Changing a two-helix minibinder against a WXG100 family protein

The target was a WXG100 family type VII secretion target from a Geodermatophilaceae bacterium, possibly one domain of the full protein.

Target sequence: MPSRTQTADSRETDATDFQAFLPDLEQTVERTREVQERLLSSAKSAAEVSLDSYEKAMQSLVDMEHRVAEKTPWGAGLITTHATFLTDMTSLYTNAARELLK

Its site was a long, mostly helical surface rich in nonpolar side chains. A 73-residue minibinder lay along it with both helices.

Starting binder sequence: SKKTKKILEKFLSKRKEGIKKLDILIERVEDMADDEDNDEEIKKVLKILLKIFKDTKDATEEEAKIAEKKLKD

Predicted complex (target, then binder):
Amino acid sequence: MPSRTQTADSRETDATDFQAFLPDLEQTVERTREVQERLLSSAKSAAEVSLDSYEKAMQSLVDMEHRVAEKTPWGAGLITTHATFLTDMTSLYTNAARELLK
Amino acid sequence: SKKTKKILEKFLSKRKEGIKKLDILIERVEDMADDEDNDEEIKKVLKILLKIFKDTKDATEEEAKIAEKKLKD
Repeated sequence: MPSRTQTADSRETDATDFQAFLPDLEQTVERTREVQERLLSSAKSAAEVSLDSYEKAMQSLVDMEHRVAEKTPWGAGLITTHATFLTDMTSLYTNAARELLK
Repeated sequence: SKKTKKILEKFLSKRKEGIKKLDILIERVEDMADDEDNDEEIKKVLKILLKIFKDTKDATEEEAKIAEKKLKD
């Protein structure tokens, strides 16, 4: 019987647990990009709803990046630096956008 | 308006600064991903991180382009 997916035997390392997590991370990244693209193309009156969705998507990505950093000490500094940039970028974007919409 | 111009100029400046920082992060991740001594699992994570960082840079560049257009209008 060749390998038959990550059965109960595949849970012995953090690496195996992390592999199960990676599809959720990739899906979160894709969803965030879709929201960003919609925000960039949205009409003025729809912008308030799009900004809320953008903030949620970016926070979800930041949360996922922190979870990745917990599992990958060898890259945690790089990941945390990027997560801080995402938080700052998002805050600047939403503050600017809301000021312009007033 | 003059208030709108100041907001867009600050936004653009911060986006350009961010692109420079993202380039540094991308280079570091690329170097790590090319290291033949790294475990294959680590390389898979690095490839995912690289995609994330490059996507962030692409979005930041598009936002900067939009701000530049609005400043010319």

All structures and binding effects described here were computed, not measured. Every change was made in the binder, and each trial was built on and compared with the best design so far.

Trial 1. Changing Phe11 to His, Lys44 to His and Thr56 to Asp was predicted to impair binding. His11 kept the target's Tyr93 but lost its Leu92, perhaps because histidine suits that greasy patch less well. His44 gained contact with target Leu22 and a hydrogen bond to Glu26, while Asp56 preserved threonine's hydrogen bond to target His82. The starting design stayed.

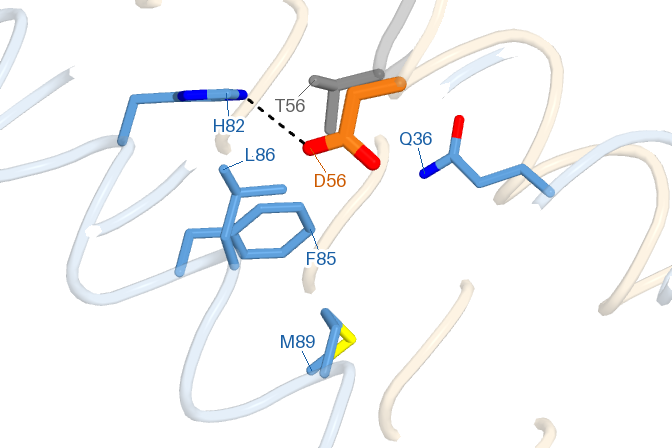
Thr56 to Asp near target His82 and Phe85, with the old side chain gray, the new one orange and target residues blue. Each close-up shows one of several predicted models, with close polar atoms joined by dashes; the text goes by what most predictions agree on, which may be fewer bonds.

Trial 2. With Arg15 to Phe and Asp55 to Tyr, the design ranked about the same. Phe15 traded a hydrogen bond to the backbone of target Met89 for nonpolar contact with Met89 and Leu92. Tyr55 left target Arg33 for Thr32, also giving up a hydrogen bond. These exchanges may have balanced out, and neither change was kept.

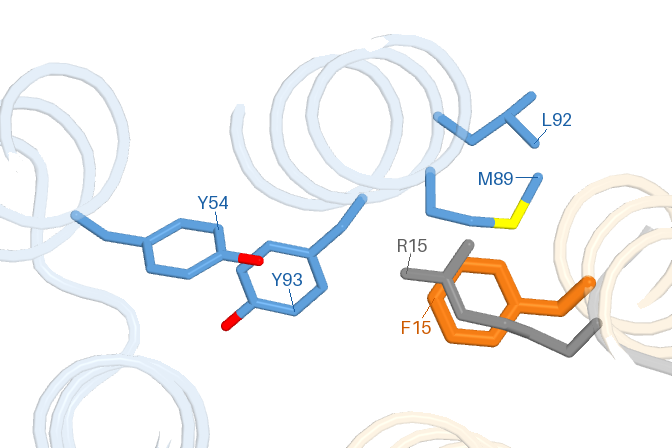
Arg15 to Phe near target Met89, Leu92 and Tyr93.

Trial 3. Val45 to Gly, in the second helix, gave a predicted gain. Valine had rested against target Phe18 and Trp74, which glycine only grazed. Binder Leu49 now reached Trp74, and binder Val29 and Met32 met target Leu78, with Met32 leaving Trp74. Removing the side chain probably let its neighbours settle more favorably. Gly45 was carried forward.

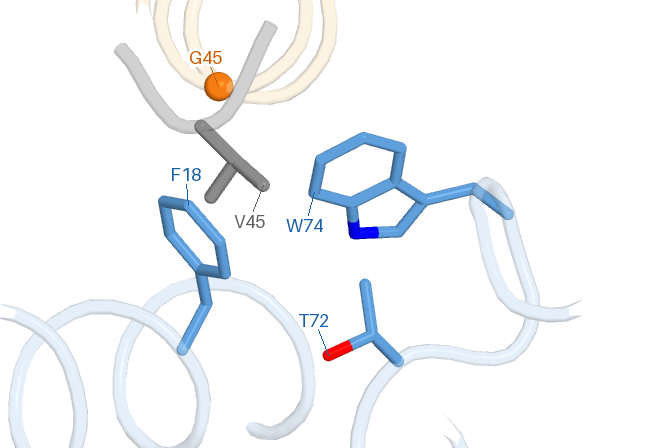
Val45 to Gly beside target Phe18 and Trp74.

Trial 4. Ile7 to Val with Glu63 to Lys was superior by the score. The smaller Val7 still touched target Ala96, Glu99 and Leu100, and nearby binder Phe11 added contacts with Leu92 and Ala96. Lys63 lay against target Tyr93, as glutamate had, and added a hydrogen bond to Tyr54. Either change could have been responsible, and both were kept.

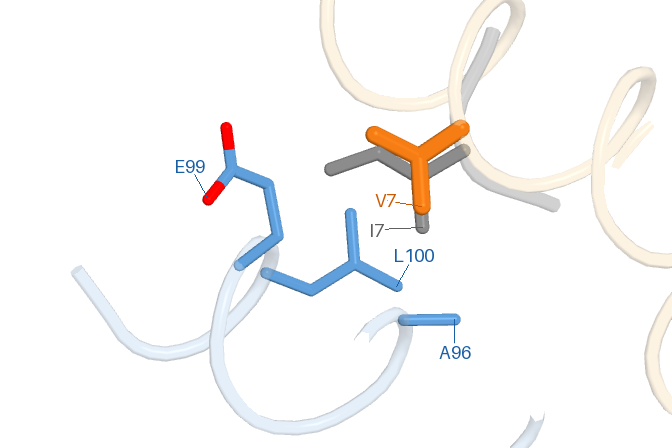
Ile7 to Val beside target Ala96, Glu99 and Leu100.

Trial 5. Leu49 to Tyr was predicted to be harmful. Tyrosine kept target Phe18 and Ile79 and reached Leu25 and Glu65, but lost Trp74. Binder Val7, Phe11 and Ile48 each lost a contact too, suggesting that the bulky ring shifted the binder's seating. Leu49 stayed.

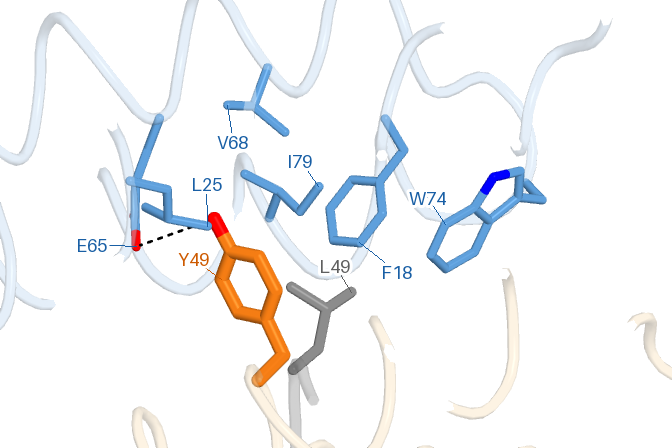
Leu49 to Tyr among target Phe18, Leu25, Glu65, Trp74 and Ile79.

Trial 6. Leu8 to Ala and Leu25 to Gln together brought a large predicted loss. Ala8 no longer reached target Leu100. Binder Leu25 had spanned target Leu78, Thr81 and His82, whereas glutamine held only Thr81. A polar amide plausibly fitted this central spot poorly, though the two effects were not separated. Both changes were dropped.

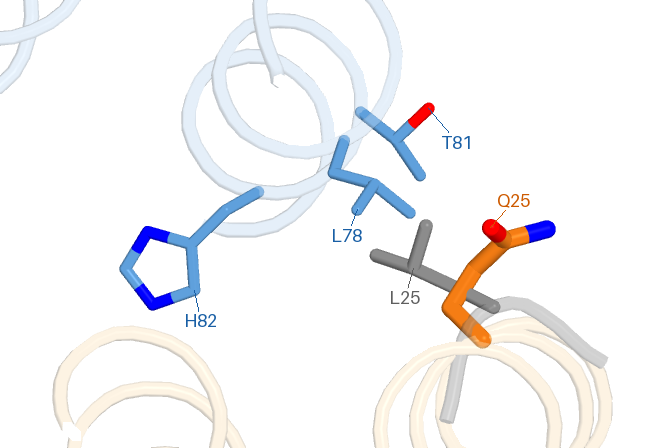
Leu25 to Gln beside target Leu78, Thr81 and His82.

Trial 7. The design with Leu46 to Glu and Ile48 to Val ranked worse and was set aside. Glu46 still touched target Trp74, and Val48 still touched target Phe18 and Leu22, although binder Thr60 lost target Phe85. The contacts explained little, but placing a charge against tryptophan's nonpolar face may have been costly.

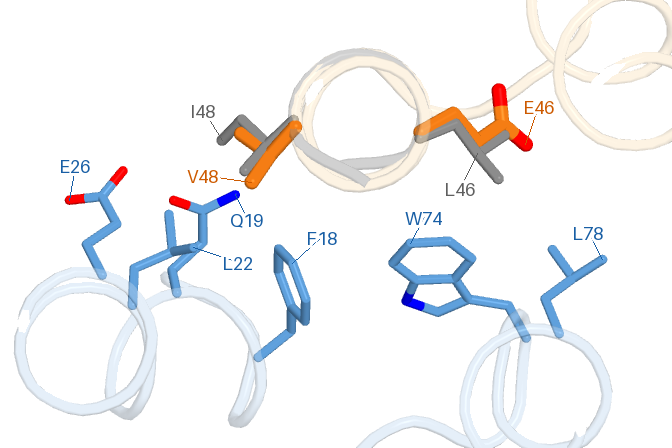
Ile48 to Val and Leu46 to Glu near target Phe18, Leu22 and Trp74.

Trial 8. Arg15 to Phe, Leu49 to Met and Glu62 to Arg were together predicted to be harmless, but no better. Phe15 firmed up contact with target Met89, Leu92 and Tyr93, Met49 exchanged target Phe18 for Leu78, and Arg62 formed a salt bridge with target Glu37. Possibly offsetting this, binder Lys63 lost its hydrogen bond and binder Lys51 approached the like-charged target Arg33. None was kept.

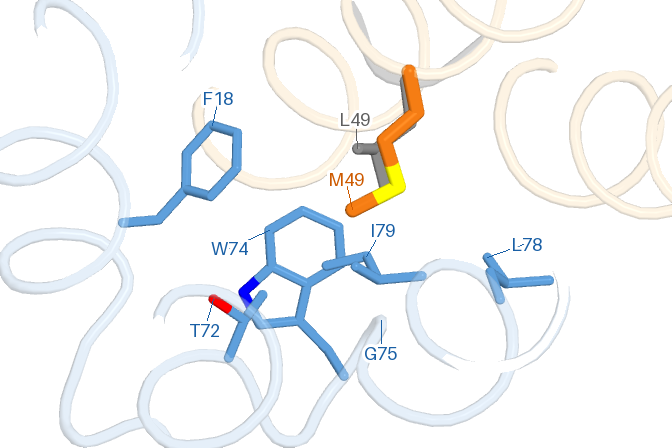
Leu49 to Met among target Phe18, Trp74, Leu78 and Ile79.

Trial 9. Leu8 to Asn, Lys10 to His and Arg15 to Leu, all in the first helix, were predicted to improve binding. Asn8 loosened leucine's contact with target Leu100, His10 newly brushed target Leu92, and Leu15, like arginine, only skimmed Met89 and Leu92. Binder Lys63 lost its hydrogen bond to target Tyr54. The contacts did not explain the gain, though less positive charge beside a nonpolar patch might have helped. All three changes went forward.

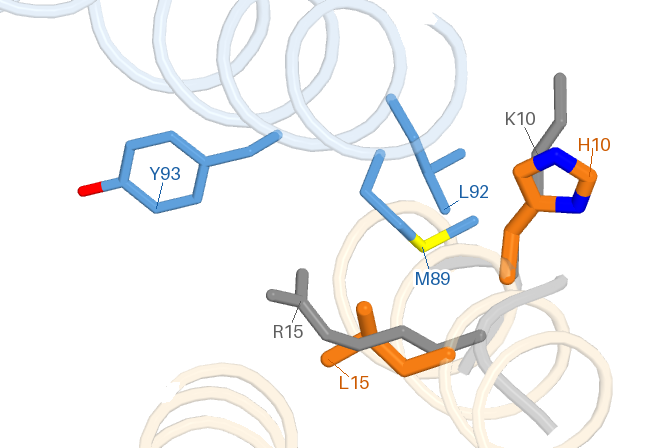
Arg15 to Leu and Lys10 to His near target Met89, Leu92 and Tyr93.

Trial 10. Gly18 to Val with Gly45 to Leu ranked far worse. The complex could not be modelled reliably, so no new contacts could be read. The glycines had sat close to target rings, Gly18 by Phe85 and Gly45 by Phe18 and Trp74. Added bulk may have crowded either place, consistent with trial 3. Both glycines stayed.

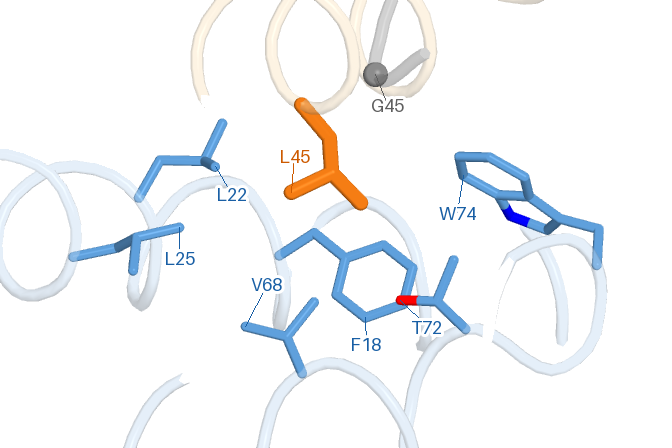
Gly45 to Leu near target Phe18 and Trp74.

Trial 11. Changing Lys14 to Ile and Val29 to Asn was far inferior by the score. Ile14 still met target Leu92 and Asn29 still met target Leu78, while binder Thr60 lost target Phe85. So small a shift in contacts did not account for the drop, although asparagine is a poor chemical match for leucine. The pair was discarded.

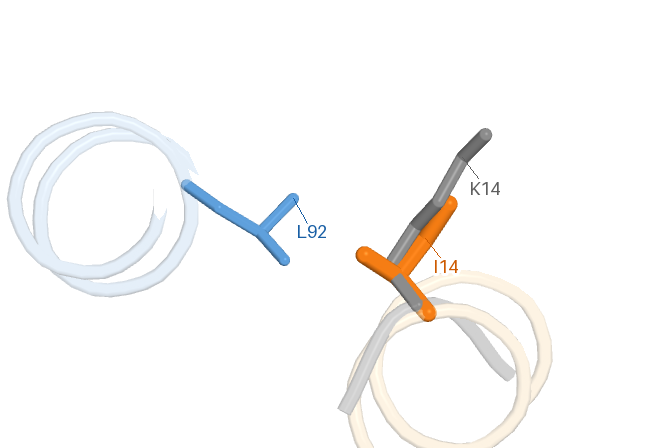
Lys14 to Ile beside target Leu92.

Trial 12. Gly18 to Trp gave a predicted loss. Where glycine had only grazed target Phe85, tryptophan covered Phe85, Asp88 and Met89. Binder Leu15 also gained contact with Met89, but binder Thr60 lost Phe85. The large ring may have hindered close approach despite its extra contacts. Gly18 remained.

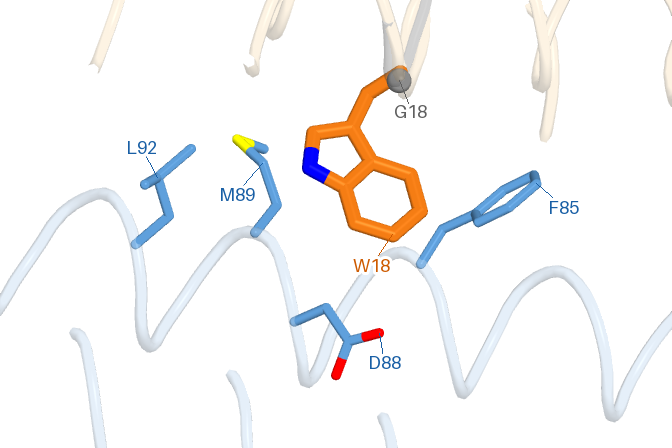
Gly18 to Trp beside target Phe85, Asp88 and Met89.

Trial 13. Leu46 to Ile, Ile48 to Glu and Leu49 to Val were predicted to be very harmful, and no dependable binding arrangement emerged. The original side chains had together covered target Phe18, Leu22, Trp74 and Ile79. Adding a charge while shortening and reshaping its neighbours probably disrupted this nonpolar cluster. All three were rejected.

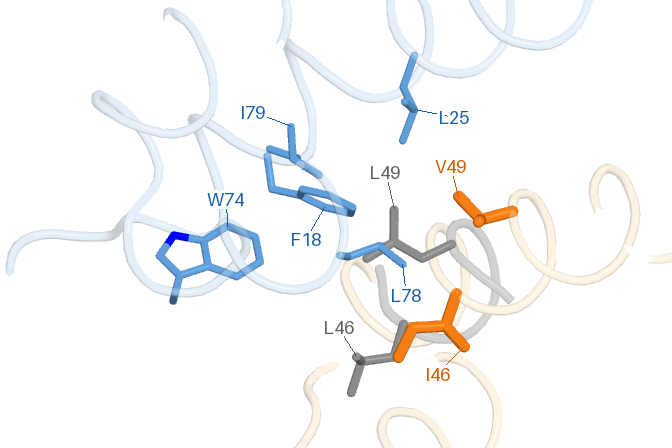
Leu49 to Val and Leu46 to Ile near target Phe18, Trp74 and Ile79.

Trial 14. The combination of Phe11 to Tyr, Leu25 to Ile and Phe53 to Leu ranked far worse and was dropped. Tyr11 lost target Ala96. Ile25 lost target His82 and kept only a faint hold on Leu78 and Thr81, while Leu53 retained His82 but lost Leu78. Binder Arg28 and Leu49 shed contacts as well, suggesting that the centre of the interface had loosened.

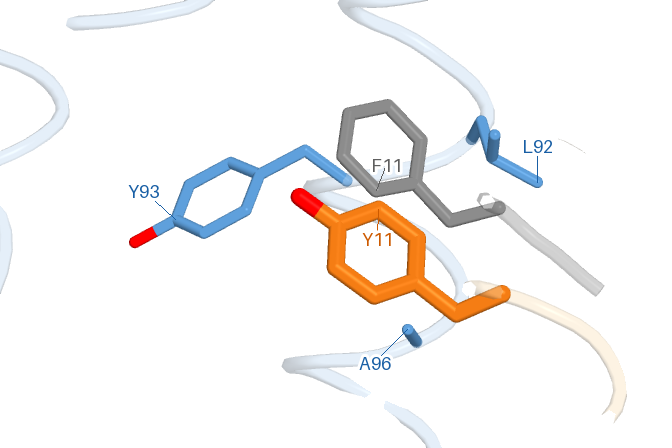
Phe11 to Tyr beside target Leu92, Tyr93 and Ala96.

Trial 15. Ile42 to Phe was inferior by the score. Both side chains lay against target Trp74. Binder Lys63 gained a hydrogen bond to target Gln36, but binder Met32 lost target Leu78. The larger ring may have disturbed the fit nearby, so Ile42 was retained.

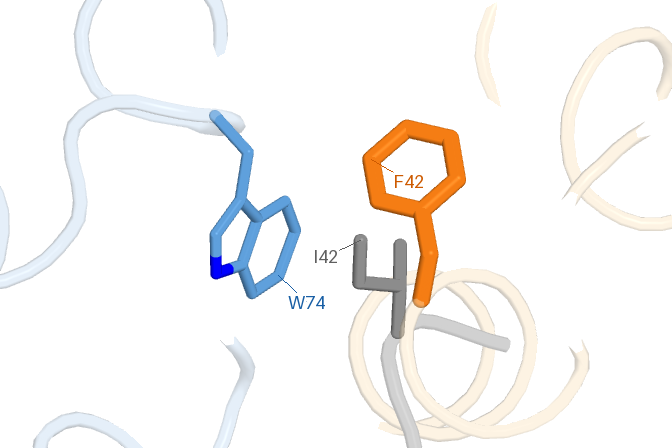
Ile42 to Phe beside target Trp74.

Trial 16. Phe53 to Leu, made alone, produced a large predicted loss. Phenylalanine had bridged target Leu78 and His82, and with leucine the binder could not be placed with confidence. The broad ring apparently filled space that leucine could not, which may also have driven the outcome of trial 14. Phe53 stayed.

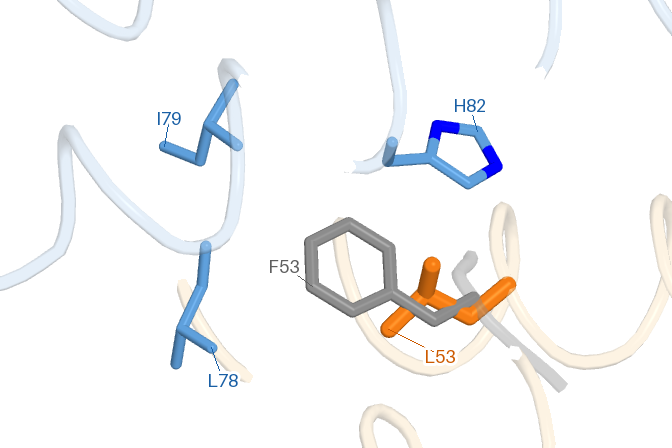
Phe53 to Leu near target Leu78, Ile79 and His82.

Trial 17. Lys63 to Phe was predicted to impair binding. The ring kept lysine's contact with target Tyr93 and added Leu39 and Leu40, and binder Glu62 also reached Leu40. These added contacts left the loss unexplained, and Lys63 was kept.

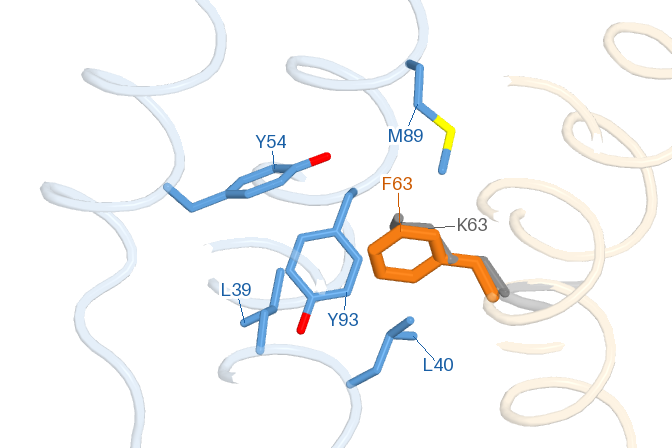
Lys63 to Phe among target Leu39, Leu40 and Tyr93.

The best design overall came from trial 9 and carried Val7, Asn8, His10, Leu15, Gly45 and Lys63. It ranked far better than the start, and its interface was predicted with confidence.

Final binder sequence: SKKTKKVNEHFLSKLKEGIKKLDILIERVEDMADDEDNDEEIKKGLKILLKIFKDTKDATEEKAKIAEKKLKD

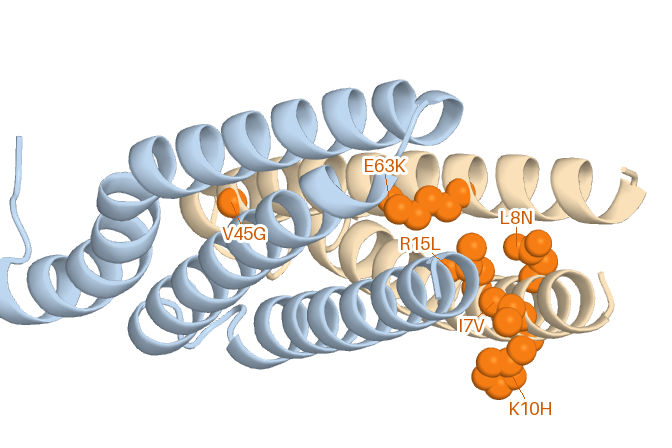
The final complex, with the target pale blue, the binder pale orange and side chains that differ from the start as orange spheres.

For this target, the predictions favored a closely fitted nonpolar strip. At its centre, binder Phe53 and Leu25 covered target Leu78 and His82, and binder Thr56 hydrogen-bonded to His82. The aromatic ring at 53 had the clearest support. Around target Phe18, Leu22, Trp74 and Ile79, aliphatic side chains were favored at binder positions 42, 46, 48 and 49, with no side chain at 45. At the other end, binder Val7 and Phe11 covered the target's stretch from Leu92 to Leu100, and binder Lys63 lay against Tyr93.

The predictions argued against large rings at binder positions 18, 42, 49 and 63. Less certainly, because they came in combinations, they disfavored polar replacements at 11, 25, 29, 46 and 48. A snug fit appeared to matter more than added contacts.